User: What chemical problem does a binder face on this helix-turn-helix domain-containing protein from Actinomycetes?

Target: MTTATARGPLTQDELLALPAAVDVETAGRAFGIGRTTAYALVRTDQFPCKVIRAGRTVRVVTEDMLRVLAITPGNGDGAGSSHPTPPAENSSHHQR

Starting minibinder: SMISLRQARVFLGFAKKFAKKVGKERVERKYRKFKRALEKAEKGGSLEELQRAKDELDEAIAAA

The predicted pose of the binder on its target:
Amino acid sequence: MTTATARGPLTQDELLALPAAVDVETAGRAFGIGRTTAYALVRTDQFPCKVIRAGRTVRVVTEDMLRVLAITPGNGDGAGSSHPTPPAENSSHHQR
Amino acid sequence: SMISLRQARVFLGFAKKFAKKVGKERVERKYRKFKRALEKAEKGGSLEELQRAKDELDEAIAAA
């Protein structure tokens, strides 16, 4: 499975298939922004998600990206005051 | 694929913070254009106009 099939924004299905942490370029695509812009936001601490920095390695937490985008992969109430009613078609309907 | 309205709203938020931090007029102009395009798109306006405004803002931030 390829992690990225196009230069444009990641779709909801692609976002749900990401590993737990992704590189900055992939995180940028989650929000529909370019690679250079994503790095600029990370360098200035303006990226909206948690960033894990280990030496020269920078990773973005996928679950936090989903939370910011209001994407609910299952029966989770992480959004708090926001109503957790997903507009999802069938993704939340599959209970097991 | 084209940017979704949710992605655009999230981008608007952190682009605002970035524009304020760098204080560059070109970034602020593109931010305002993008904000107006998003508001129109939320009311059924042109998604192509929104995508174009997003690309211009993206380039302005990348150049800042």
């Amino acid at each position: 499975m390829t992690t990225a099939t196009a230069r444009g924004p990641l779709t909801q299905d692609e976002l749900l298939a990401l590993p737990a942490a992704v590189d900055v370029e992939t995180a940028g695509r989650a929000f529909g922004i370019g690679r250079t812009t994503a790095y600029a936001l990370v360098r200035t601490d303006q990226f909206p998600c948690k960033v894990i920095r280990a030496g020269r390695t920078v990773r973005v937490v996928t679950e936090d990206m989903l939370r910011v985008l209001a994407i609910t992969p299952g029966n989770g109430d992480g959004a708090g005051s926001s109503h957790p009613t997903p507009p999802a078609e069938n993704s939340s309907h599959h209970q097991r | 694929s084209m940017i979704s309205l949710r992605q655009a709203r999230v981008f608007l938020g952190f682009a605002k913070k970035f524009a304020k931090k760098v204080g560059k007029e070109r970034v602020e102009r593109k931010y305002r254009k993008f904000k107006r395009a998003l508001e129109k798109a939320e009311k059924g306006g042109s998604l192509e106009e929104l995508q174009r405004a997003k690309d211009e803002l993206d380039e302005a931030i990348a150049a800042a």

Model: It must cover hydrophobic target residues, including Phe31, Ile33, Leu41 and Leu69, while giving nearby backbone groups hydrogen-bond partners to replace displaced water. The starting design does this mainly with helices 1 and 3. All structures and outcomes here are computed predictions, untested by experiment. Each mutant is compared with its parent, the best design so far.

User: Do I3S, V10T and D58I together leave binding intact?

Model: No, they impair predicted binding. In the parent, Ile3 rests on target Pro9, Val10 on target Phe31, Val68 and Leu69, and Asp58 hydrogen-bonds to target Gly34 and Thr37. The mutant has no reliable pose, and no single edit can be blamed.

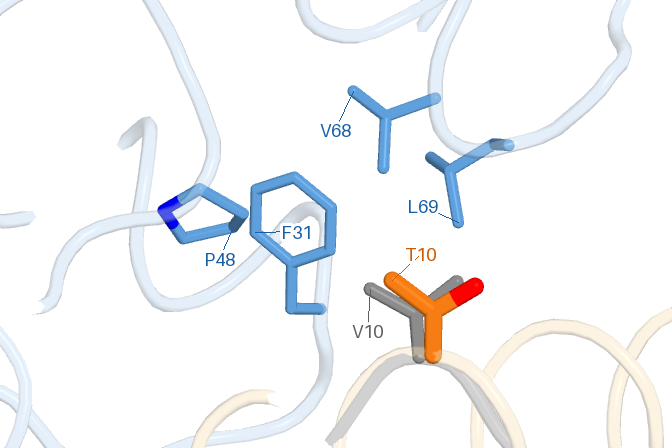
V10T overlaid on the parent's pose near target Phe31, Val68 and Leu69, with the old side chain gray, the new orange and target residues blue. Each close-up shows one of several predicted models, with close polar atoms joined by dashes; the text follows the consensus of the predictions, so the two can differ.

User: Does the Q7W mutant retain less affinity than the parent?

Model: Yes, it is predicted to retain less. Binder Gln7 hydrogen-bonds to the backbone of target Leu10 and Ala30. A bulky indole probably cannot reproduce that bridge, and the mutant's placement is uncertain.

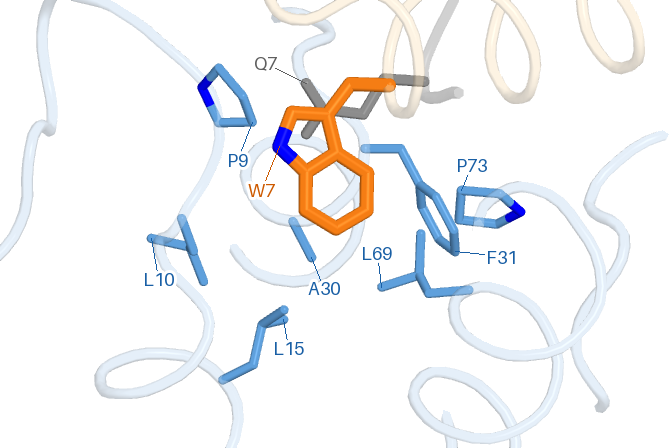
Q7W near target Leu10, Ala30 and Leu69.

User: How does predicted affinity change with D58A?

Model: Predicted affinity falls. Binder Asp58 lies against target Ile33 and hydrogen-bonds to the target's Gly34 backbone and Thr37. Alanine has no polar side chain to offer them, a likely cause, though no dependable pose emerges.

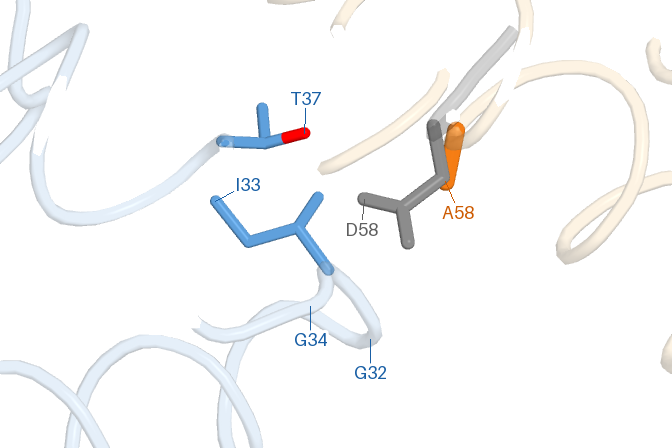
D58A near target Ile33, Gly34 and Thr37.

User: Does a mutant with R6E, F11D and F18Y outperform the parent?

Model: No, it is predicted to underperform. The parent's Arg6 hydrogen-bonds to the backbone of target Val68 and Leu69, while its Phe11 and Phe18 cover target Ile33 and Leu41, respectively. Reversing a charge or adding polarity there could each hurt, but the edits come together and the pose is unresolved.

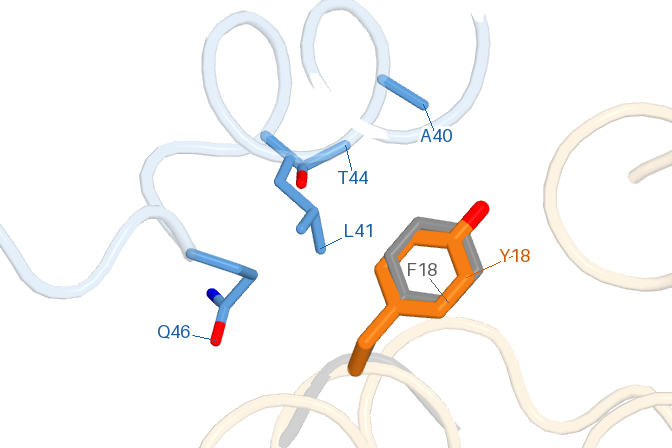
F18Y overlaid on the parent's pose near target Leu41, Thr44 and Gln46.

User: Is F11L worth synthesizing for tighter binding?

Model: Likely yes: predicted binding improves greatly, and this mutant becomes the parent. Binder Leu11 meets target Ile33 just as phenylalanine does. Elsewhere, binder Phe18 gains contact with target Gln46, and the backbone of binder Ala62 gains a hydrogen bond to target Thr37. The smaller side chain may let both helices settle better.

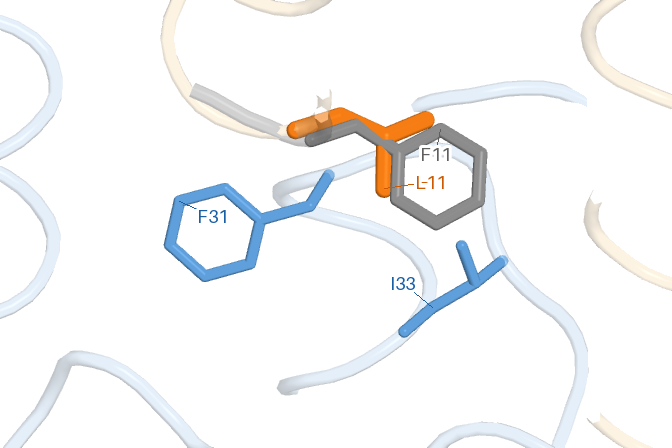
F11L near target Phe31 and Ile33.

User: What does Q7R do to binding?

Model: Predicted binding becomes much weaker. The parent's Gln7 bridges target Leu10 and Ala30 and also leans on target Leu69. Arginine is longer, charged and unable to accept side-chain hydrogen bonds, which may be why no convincing pose appears.

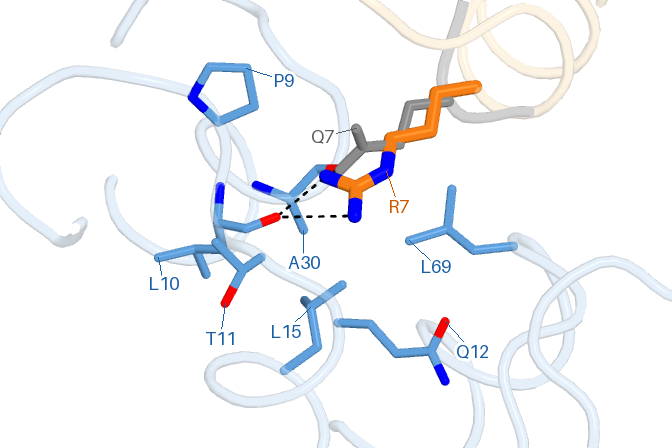
Q7R near target Leu10, Ala30 and Leu69.

User: Does M2F leave binding intact?

Model: No, it impairs modelled binding. Either side chain in this binder loop only grazes target Pro9, so the contacts do not explain the loss.

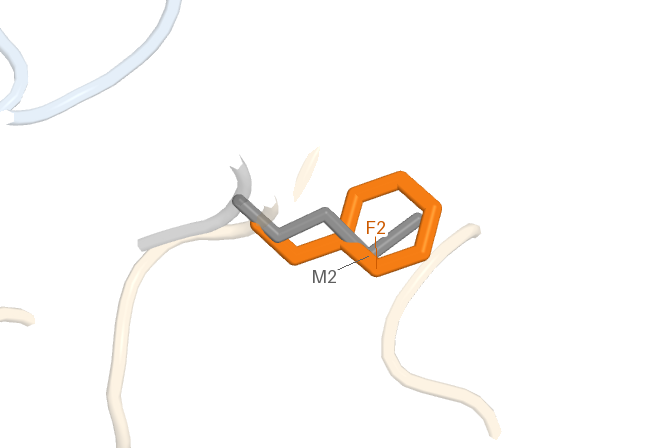
M2F, with the parent overlaid on the mutant's pose and no target residue close enough to draw.

User: Does Q7E retain less affinity than the parent?

Model: Yes, far less in the prediction. Glutamate is shaped like binder Gln7 but cannot donate a hydrogen bond to a backbone carbonyl, and the mutant lacks a trustworthy pose. Alongside tryptophan and arginine, this suggests that target Leu10 and Ala30 favor a neutral amide that both donates and accepts.

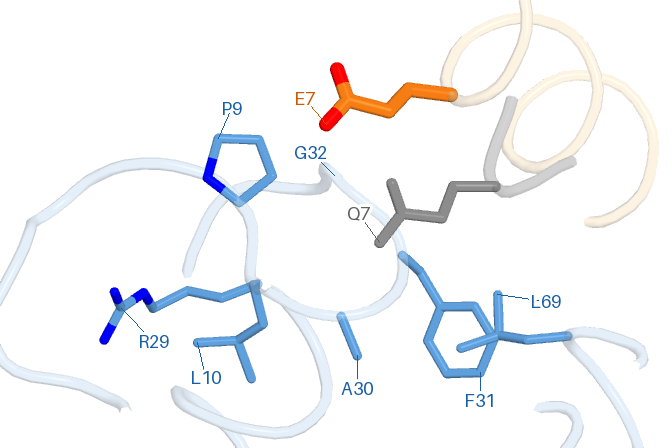
Q7E near target Leu10, Arg29 and Ala30.

User: Describe the change in predicted affinity from F18I.

Model: Predicted affinity falls sharply. Binder Phe18 spans target Leu41 and Gln46. Isoleucine is also hydrophobic, but shorter and branched near the backbone, so it probably cannot cover the same surface. Where this mutant sits is unclear.

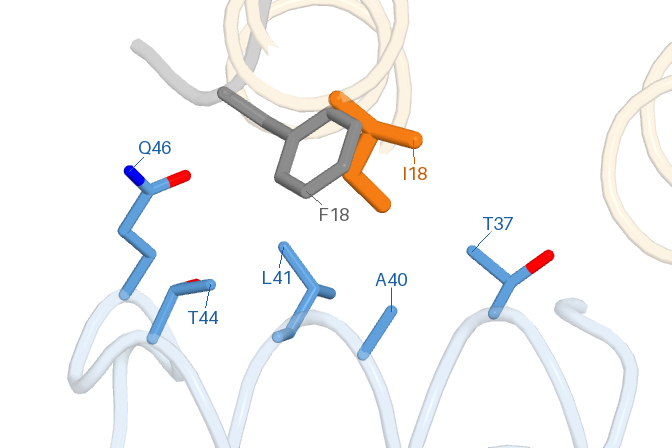
F18I near target Ala40, Leu41 and Gln46.

User: Does R6D outperform the parent?

Model: No, it is expected to underperform. In this parent, Arg6 lies along target Leu69 and Ala70, whereas aspartate only brushes Leu69. Lost reach is a plausible cause, although the reversed charge may contribute.

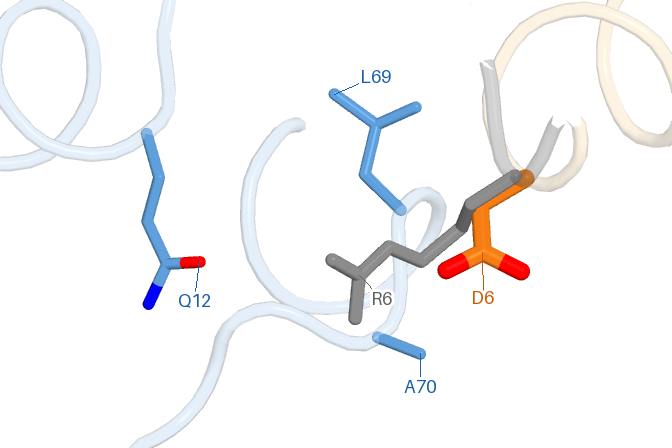
R6D near target Gln12, Leu69 and Ala70.

User: Is I3Q worth making for tighter binding?

Model: No, it is predicted to bind far worse. Binder Ile3 sits against the nonpolar ring of target Pro9. A polar amide presumably suits that ring poorly, and the mutant cannot be placed reliably.

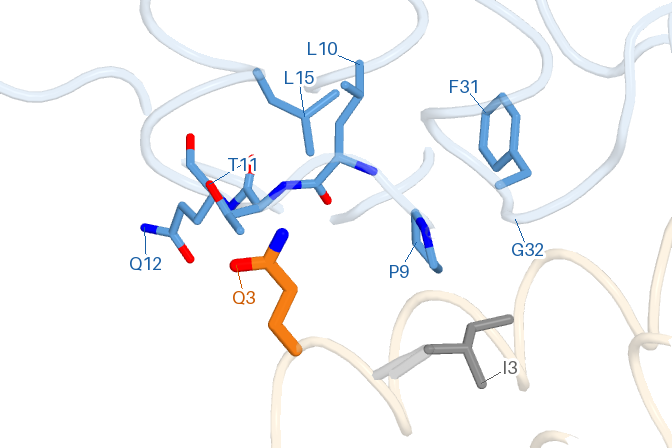
I3Q overlaid on the parent's pose near target Pro9, Leu10 and Phe31.

User: What consequence do I3Y, R6M and K17Q have together?

Model: Computed binding becomes much weaker. Binder Tyr3 keeps target Pro9, reaches target Phe31 and Gly32, and hydrogen-bonds to that Phe31's backbone. Binder Met6 keeps target Leu69 but loses Ala70, and binder position 17 still only skims target Gln46. Meanwhile, binder Val10 loses target Val68, and binder Phe14 loses target Ile33. The new contacts may come at the expense of central packing, though no edit is isolated.

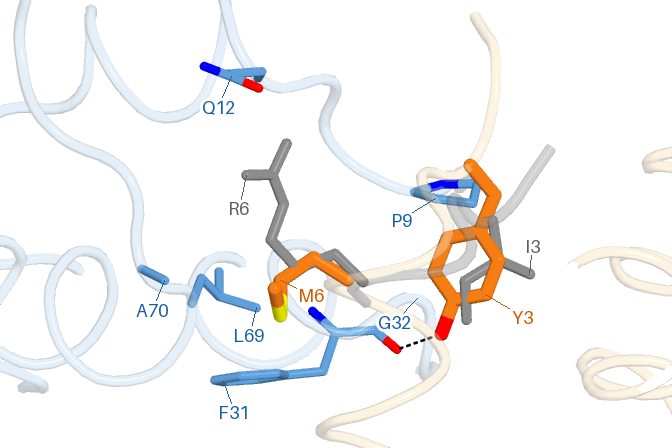
I3Y and R6M near target Pro9, Phe31, Gly32, Leu69 and Ala70.

User: Does K54V leave binding intact?

Model: Yes, and it improves predicted binding, so it joins F11L in the parent. Binder Lys54 contacts target Gly32 and hydrogen-bonds to its backbone, while valine hardly reaches it. The contacts do not explain the gain; perhaps pinning down a flexible, charged lysine costs more than its bond returns.

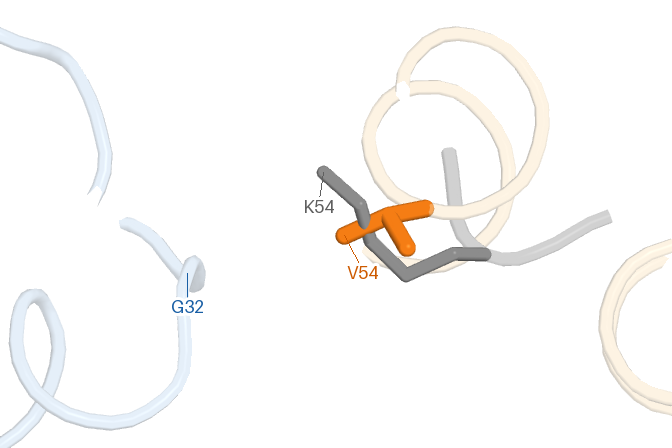
K54V near target Gly32.

User: Does I3S alone retain less affinity than the parent?

Model: Yes, its predicted affinity is far lower. Serine gives up binder Ile3's hold on target Pro9. Binder Gln7 now touches that proline, but the hydrogen bonds from binder Ser1 to target Pro9 and binder Ala62 to target Thr37 disappear. As with glutamine, losing the hydrophobic contact seems to unsettle the wider interface.

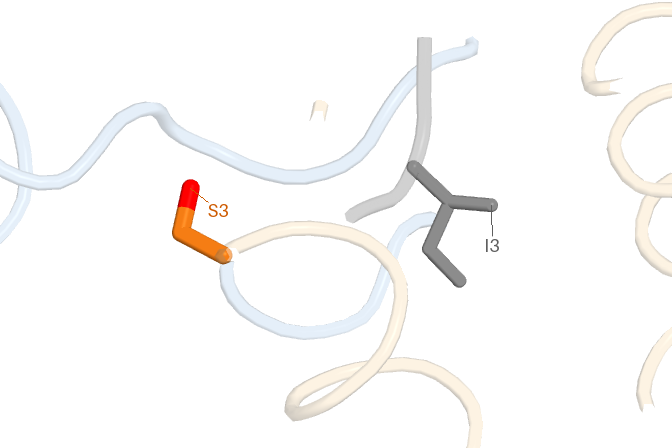
I3S, with the parent overlaid on the mutant's pose and no target residue close enough to draw.

User: How does predicted affinity respond to Q51E?

Model: Predicted affinity falls. Binder Gln51 makes glancing contact with target Pro9, and glutamate makes no stable contact. So small a difference explains little, though the added charge may be unfavorable.

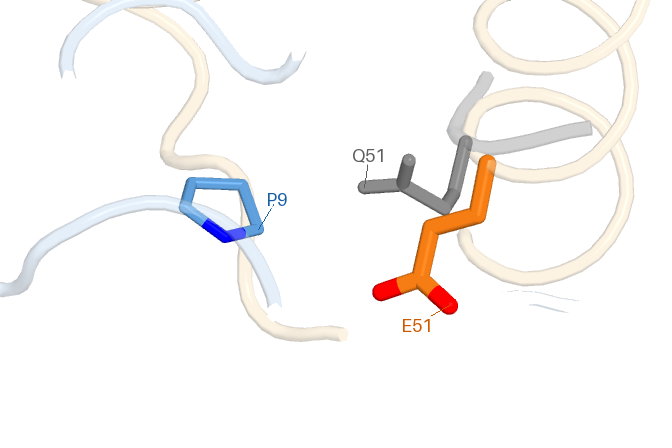
Q51E near target Pro9.

User: Does a mutant with K16R, I61L and A62G outperform the parent?

Model: Yes, it is predicted to outperform, and all three edits are kept. Binder position 16 has no lasting target contact either way, and binder Leu61 meets target Thr37 as isoleucine does. Binder Gly62 loses alanine's contact with target Thr36 but keeps its backbone hydrogen bond to target Thr37. Binder Phe18 also gains target Ala40. A subtle reseating may help, but no single edit earns the credit.

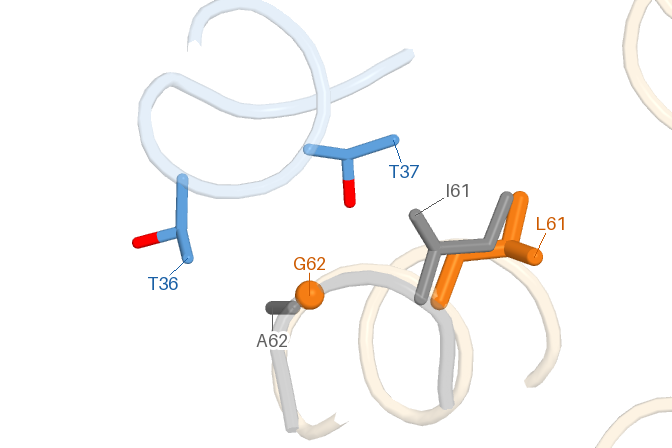
A62G and I61L near target Thr36 and Thr37.

User: Which design is best overall, and what does this target want?

Model: The design carrying F11L, K16R, K54V, I61L and A62G, predicted to bind far better than the start: SMISLRQARVLLGFARKFAKKVGKERVERKYRKFKRALEKAEKGGSLEELQRAVDELDEALGAA

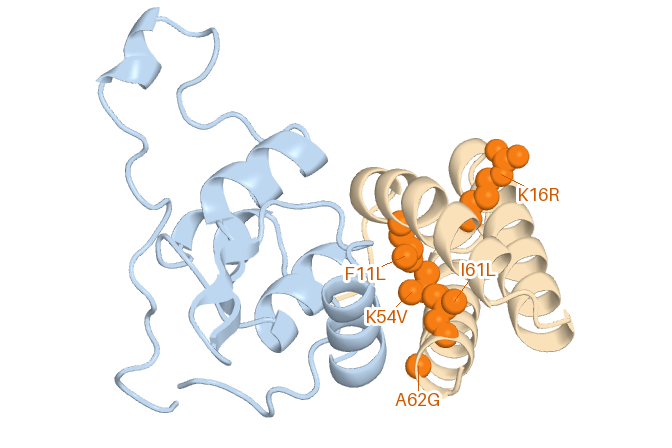
The final complex, with the target pale blue, the binder pale orange and side chains that differ from the start as orange spheres.

The predictions favor a hydrophobic face on binder helix 1. Its Val10 and Phe14, neither edited alone, cover the patch around target Phe31. Binder position 18 prefers phenylalanine to isoleucine against target Leu41, yet binder position 11 prefers leucine to phenylalanine. At the edge, they favor hydrophobic binder Ile3 on target Pro9 and long binder Arg6 over target Leu69.

The favored polar anchors are binder Gln7, a neutral amide facing the backbone of target Leu10 and Ala30, and binder Asp58, a short carboxylate beside target Gly34 and Thr37. Not every hydrogen bond pays, since valine beats lysine at binder position 54. The predictions argue against replacing either anchor, putting serine or glutamine at binder position 3, or placing acids at binder positions 6 and 51.